# Reading a nanobody interface with a DUF4440 protein

The target is a DUF4440 domain-containing protein from Mammaliicoccus sciuri.

Target sequence: MDASNRKDKSFILNLLDEDFKEIGKSGRMIYKRDIEEGTLHTFDYEISDFIVEKIQKGIVLTTYELINKTDHITTKRSTLWIRKQSEWKMRFHQGTTVKK

Starting nanobody, numbered sequentially along the chain: QVQLQESGGGLVQAGGSLRLSCTTSGFTELIGVVSWFRQAPGEEREFVGAIRTSDGSTDYADSVKGRFTISRDNAKNTFYLQMNSLKTEDTAVYYCAALFPDFFDIPNPGKYPYWGQGTQVTVSS

Computed backbone of the complex, before any changes:
């Protein structure tokens, strides 16, 4: 693991709430500890249709479309953000593949 | 939503200085990075530099290091690009853009969901 991968992983882990969870594309639940123990992989992508919705004070939903530039697969993504101790943390994330 | 508006563009002679402003409004609390890009006619948007809202740290493209400085007004949602020692090749439309924390490829314009309208900078010899 090179130094840039360690910096990216540390940055991502700092964004995650302790109770963070994600539904992976296979339907498997992914928790913060799974990311701590795993290998972080990156890919080239583009973002469109990004929408920020304030649900209430300290709770924000973001939704967007992501195009993976390597395999050309499009997903729609959602992220739930919560504010704790003056910081915004990711509480939940899910991507759903857009069928052709 | 988030809105960005640039100001401060204009005509300036080579060797001169100019300061651009980017004012952010709307839901700005979740913005993680504000970046400047520029685009000359017929070219792709080029990364100029970025500032992280969490700690004020900055990164710059090699072509502008030592000449350009990005800063933030502590009391406001305003970000500045100070451009010194300007060259004719700095002529471009300058854009500010906002990146949310879950997107990490700062120099890639395709990662930015929010953009300003752009402001023209023209550097004459």

The structures and binding changes described here are a computational model's predictions, not experimental observations.

## CDR3 and its surroundings

Step 1. The starting nanobody is the first template, the best design so far. Its K111, in CDR3, forms a salt bridge with target D44, lies against target Y45 and hydrogen-bonds to that residue's backbone. What does K to W at position 111 do?

Prediction: Binding stays about the same, and the template is kept. The tryptophan rests on target Y45, I47 and L66, which may offset the lost polar contacts.

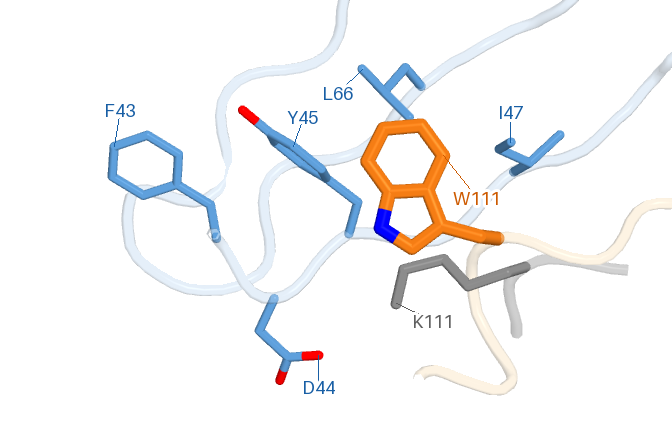
K to W at position 111, with the old side chain gray, the new one orange, and target residues including D44, Y45 and I47 blue. Only one of the repeated predictions is pictured each time, with dashes for its possible hydrogen bonds; the description keeps to bonds found in a majority of the models.

Step 2. In CDR3, F103 touches target Y45, I47, F50 and Y64, while the binder's Y114 touches target F50 and V52. What follows from F to L at position 103 with Y to L at position 114?

Prediction: Little changes, so the template stands. The binder's L103 only grazes target F11 and Y45, and its L114 keeps target F50. New contacts elsewhere, including binder V2 against target V52, may compensate.

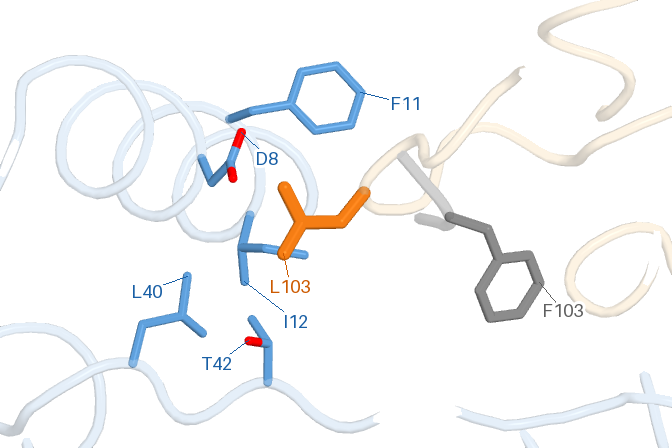
F to L at position 103 near target D8, F11 and I12, with the old binder overlaid on the new pose.

Step 3. G32 in CDR1 has no stable target contact, and D102 in CDR3 lies against target W81 and M90. What about G to D at position 32 with D to G at position 102?

Prediction: The pair is predicted to strengthen binding greatly, and both mutations enter the template. Binder D32 still makes no stable contact, while G102 brushes target L15, Y45 and M90. Removing a charge from a hydrophobic patch is a plausible cause, though neither mutation is tested alone.

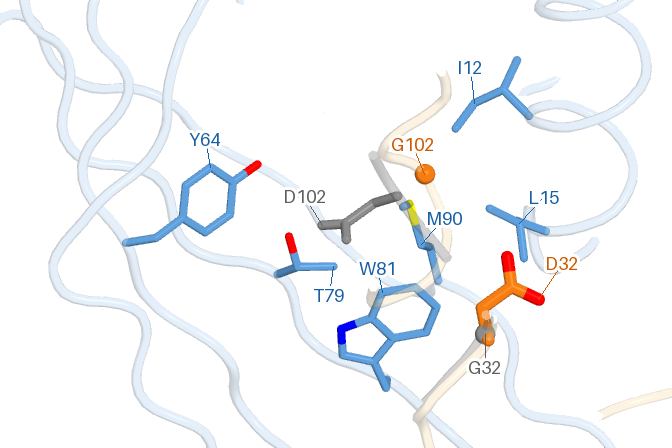
D to G at position 102 and G to D at position 32, with target L15, W81 and M90.

Step 4. The binder's F100 sits on target F50, V52 and T62, and its G110 shares a backbone hydrogen bond with target I47. How do F to W at position 100 and G to H at position 110 fare?

Prediction: Binding is essentially unchanged, and neither is adopted. The tryptophan adds target W81 and the histidine adds target E46, so extra contact need not bring a benefit.

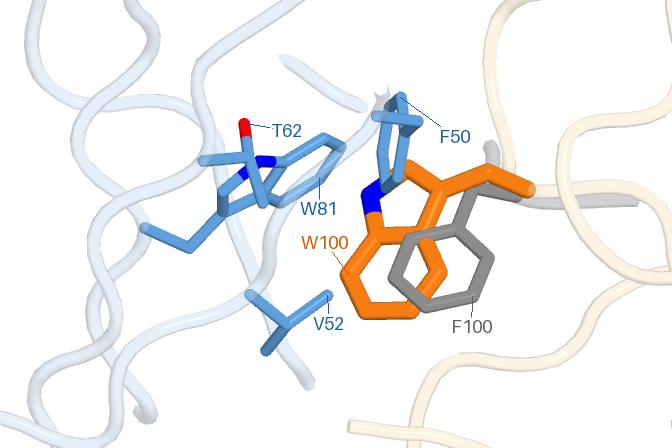
F to W at position 100, with target F50, V52, T62 and W81.

Step 5. The binder's Y112 skims target I47, and its P113 rests on target I47 and F50. What comes of Y to I at position 112 with P to F at position 113?

Prediction: This is predicted to weaken binding sharply. The isoleucine reaches target I47 and the Y45 backbone, but the phenylalanine hardly meets I47, and the binder shifts. Losing proline's compact, rigid ring may unsettle CDR3.

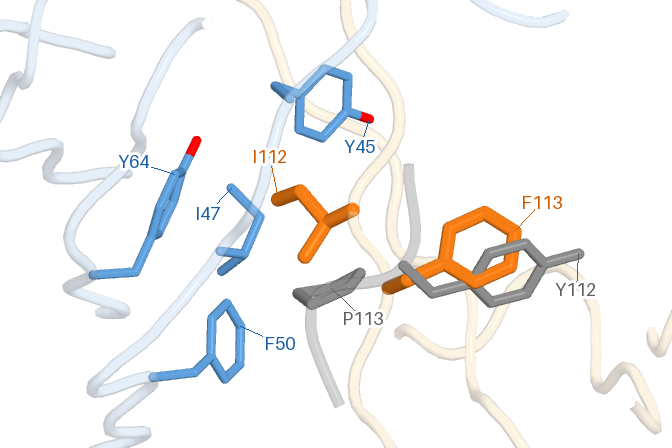
Y to I at position 112 and P to F at position 113 near target I47 and F50, with the old binder overlaid on the new pose.

## Where CDR1 and CDR3 meet the strands and helix

Step 6. F27 in CDR1 contacts target V52, V60 and W88, while binder P113 contacts target I47 and F50. What happens with F to Y at position 27 and P to D at position 113?

Prediction: Binding is predicted to weaken greatly, and no reliable pose emerges. A charge beside hydrophobic target residues could be costly, but the tyrosine may also contribute.

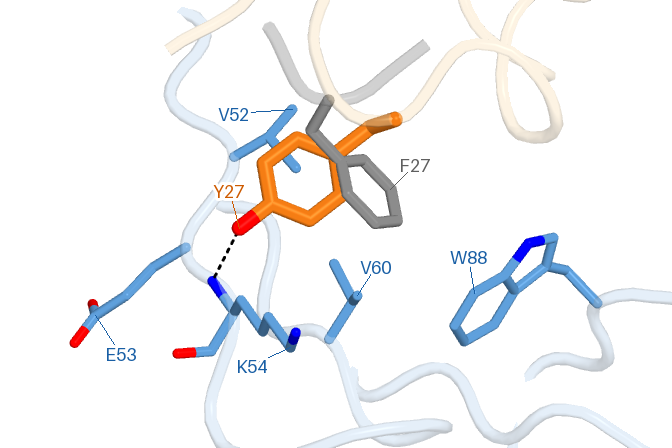
F to Y at position 27, with target V52, K54, V60 and W88.

Step 7. The binder's F104 lies on target D8, F11 and I12, and its Y112 lightly touches target I47. What is the effect of F to G at position 104 with Y to R at position 112?

Prediction: Together they are predicted to weaken binding severely, leaving the binder's placement uncertain. Glycine has no side chain to cover the target's helix, which may be part of the reason.

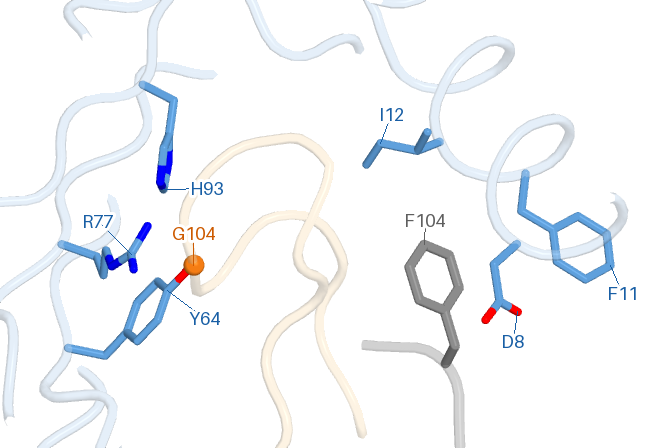
F to G at position 104 near target D8, F11 and I12, with the variant overlaid on the earlier pose.

Step 8. L30 in CDR1 touches target W81 and W88, and binder P113 touches target I47 and F50. How about L to W at position 30 with P to I at position 113?

Prediction: Much weaker binding is expected. The tryptophan adds target V52, V60 and T62, while the isoleucine keeps only target F50. Crowding in CDR1, loss of the proline, or both could be responsible.

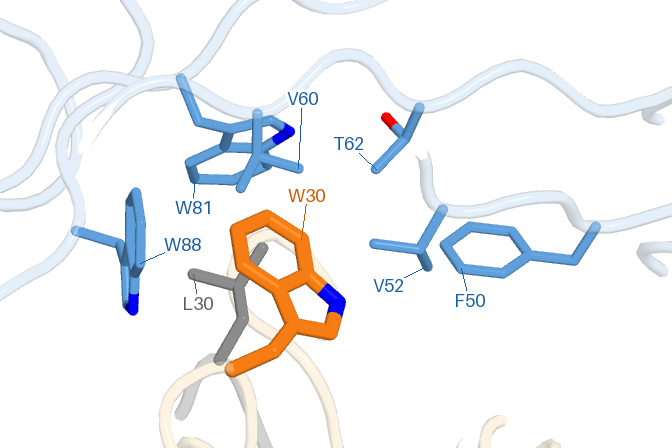
L to W at position 30, with target V52, V60, W81 and W88.

Step 9. The binder's P101 meets target L15 and W81, and its F103 meets target Y45, I47, F50 and Y64. What do P to M at position 101 and F to I at position 103 do?

Prediction: They are predicted to weaken binding. The methionine retains only target W81 and the isoleucine only target I47, suggesting that this stretch of CDR3 fits less snugly.

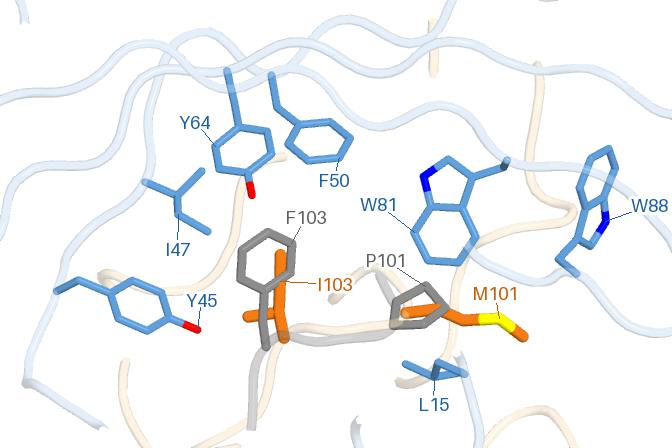
P to M at position 101 and F to I at position 103, with target L15, I47, F50 and W81.

Step 10. E29 in CDR1 forms a salt bridge with target R83 and leans on target W88. What follows from E to F at position 29?

Prediction: This single mutation is predicted to weaken binding greatly. The ring reaches target V60, W81 and W88, but the salt bridge disappears and binder F27 loses target W88. The bulky, uncharged residue probably disturbs how CDR1 sits.

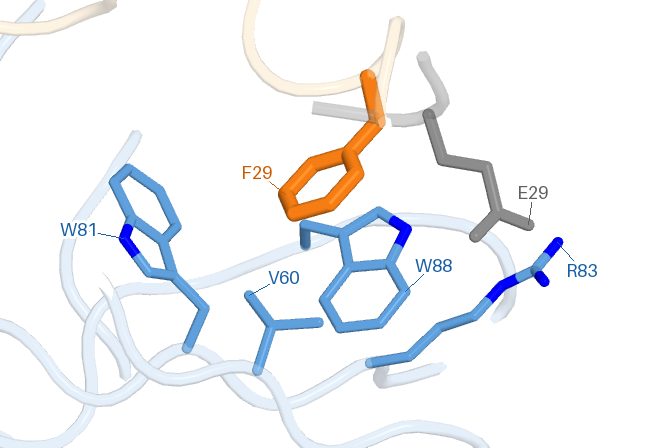
E to F at position 29, with target V60, W81, R83 and W88.

Step 11. Binder L30 lies against target W81 and W88. What does L to F at position 30 do?

Prediction: Binding holds roughly level, and the template keeps leucine. The ring adds target V52, V60 and T62, perhaps balancing losses that include the salt bridge from binder E29 to target R83.

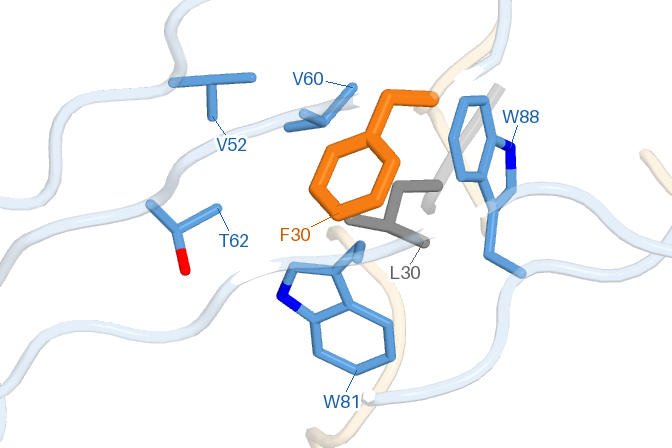
L to F at position 30, with target V52, V60, T62, W81 and W88.

## The surface around target F50 and V52

Step 12. The binder's F103 contacts target Y45, I47, F50 and Y64, and its Y114 now touches target F50 and hydrogen-bonds to that residue's backbone. How do F to L at position 103 and Y to L at position 114 fare on this template?

Prediction: Here they are predicted to weaken binding. The binder's L103 keeps target Y45 and I47, while its L114 scarcely reaches target F50 and loses the hydrogen bond. The same pair is neutral in step 2, so its cost appears to depend on the surrounding sequence.

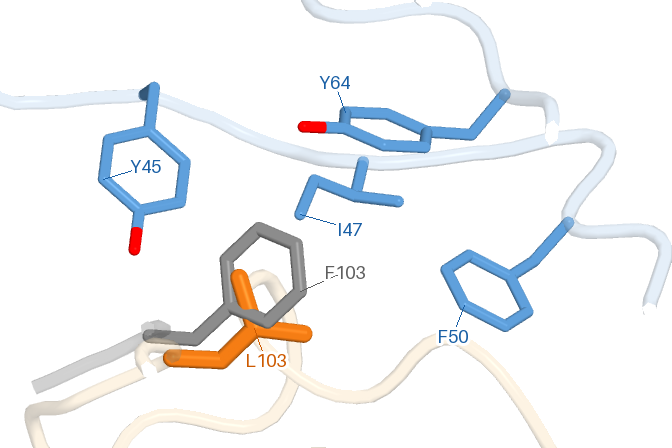
F to L at position 103, with target Y45, I47, F50 and Y64.

Step 13. The binder's F103 again starts on target Y45, I47, F50 and Y64, and its F104 on target D8, F11 and I12. What about F to L at position 103 with F to Y at position 104?

Prediction: Binding is predicted to weaken. The leucine holds target I47 and F50, and the tyrosine only target F11. Reduced hydrophobic coverage at either site could account for it.

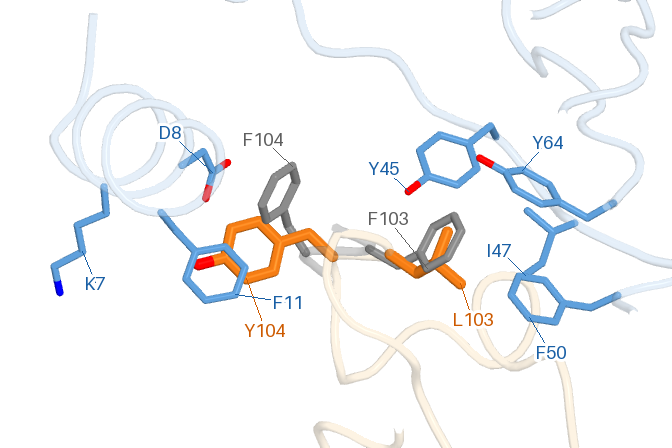
F to L at position 103 and F to Y at position 104, with target F11, I47, F50 and Y64.

Step 14. The binder's F27 touches target V52, V60 and W88, and its F100 touches target F50, V52 and T62. What results from F to W at position 27 with F to L at position 100?

Prediction: The pair is predicted to weaken binding drastically. With no dependable pose, there are no contacts to explain why.

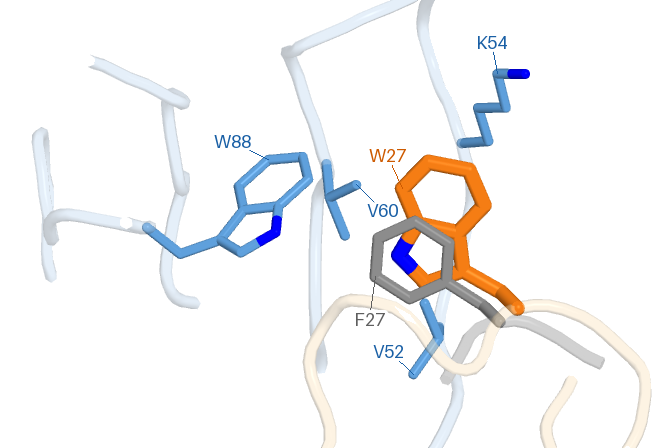
F to W at position 27, with target V52, K54, V60 and W88.

Step 15. Binder G110 pairs its backbone with that of target I47. What does G to Y at position 110 do?

Prediction: There is no appreciable change, and glycine stays. The tyrosine lies on target E46, possibly making up for the backbone bond, which is no longer seen.

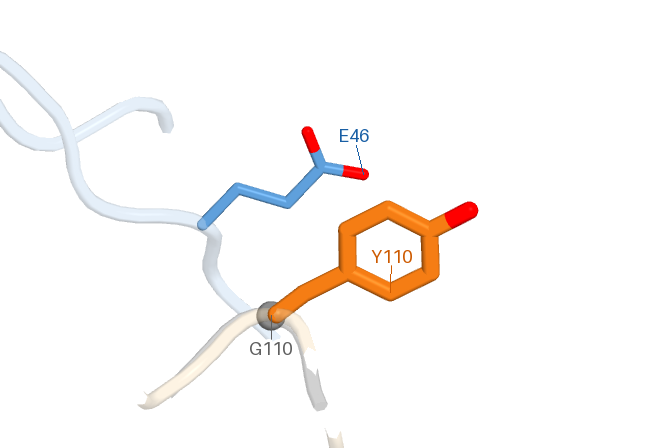
G to Y at position 110, with target E46.

Step 16. Binder F27 rests on target V52, V60 and W88. What happens with F to V at position 27?

Prediction: The mutation is predicted to strengthen binding and joins the template. Valine touches target V52 and K54. Binder E29 switches its salt bridge from target R83 to K54 and gains a backbone hydrogen bond to target W88. The smaller side chain may let CDR1 settle more comfortably.

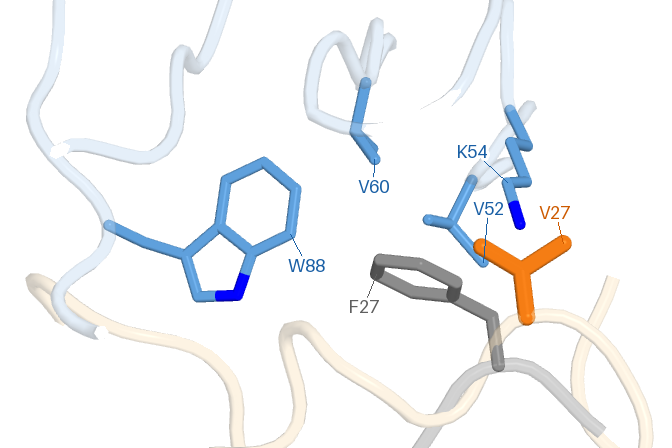
F to V at position 27, with target V52, K54, V60 and W88.

## The patches at target Y45 and W81

Step 17. The binder's G102 grazes target L15 and Y45, and its P113 sits on target F50. What comes of G to I at position 102 with P to F at position 113?

Prediction: These mutations are predicted to weaken binding. The isoleucine reaches target Y45, I47 and Y64, but the phenylalanine finds no stable partner. The pose moves, and binder F103 loses target Y45, I47 and F50, so the isoleucine may be competing for its space.

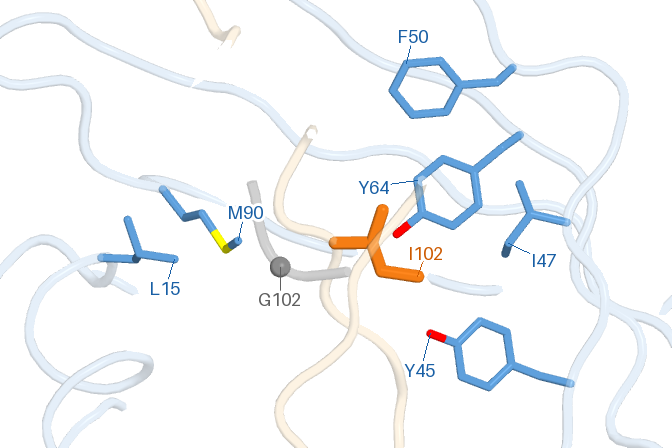
G to I at position 102, with target Y45, I47, F50 and Y64.

Step 18. Binder L30 touches target W81 and W88, while binder K111 forms a salt bridge with target D44 and both touches and hydrogen-bonds to target Y45. How do L to I at position 30 and K to L at position 111 fare?

Prediction: Binding is predicted to strengthen, and both are kept. The isoleucine adds target V60, and the leucine lies on target Y45 and E46. Binder N108 and G110 gain hydrogen bonds to the backbones of target Y45 and I47, respectively. A closer fit may outweigh the lost salt bridge, though the credit cannot be divided.

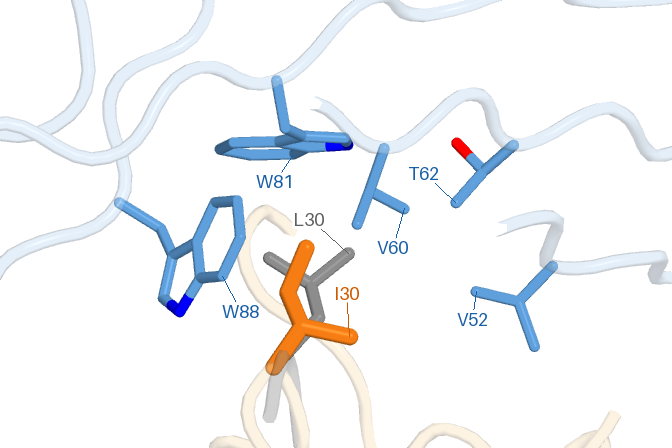
L to I at position 30, with target V60, W81 and W88.

## The whole interface

The best design carries F to V at position 27, L to I at position 30, G to D at position 32, D to G at position 102 and K to L at position 111. It is predicted to bind far more strongly than the start, with a confidently modelled interface.

Final sequence: QVQLQESGGGLVQAGGSLRLSCTTSGVTEIIDVVSWFRQAPGEEREFVGAIRTSDGSTDYADSVKGRFTISRDNAKNTFYLQMNSLKTEDTAVYYCAALFPGFFDIPNPGLYPYWGQGTQVTVSS

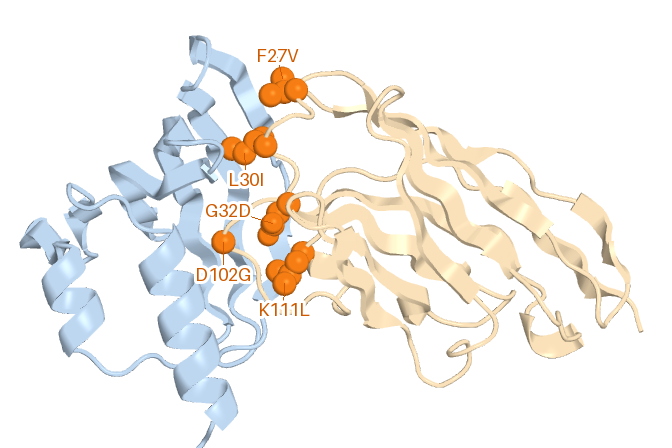
The final complex, with the target pale blue, the binder pale orange and side chains that differ from the start as orange spheres.

The predictions favor a largely hydrophobic CDR3. Its F100 and Y114 cover target F50 and V52, its F103 fits against target I47, F50 and Y64, and its F104 covers target F11, I12 and L15. Proline suits binder positions 101 and 113, and glycine at 102 is favored together with aspartate at 32. Position 110 tolerates larger residues, and position 111 needs no charge.

In CDR1, the predictions favor a small hydrophobic residue at 27, glutamate at 29 within reach of a positive target side chain, and a medium-sized hydrophobic residue at 30 against target W81 and W88.

They argue against phenylalanine at binder position 29 and, on the evidence of paired mutations only, against enlarging residue 27, shrinking the CDR3 aromatics or replacing P113.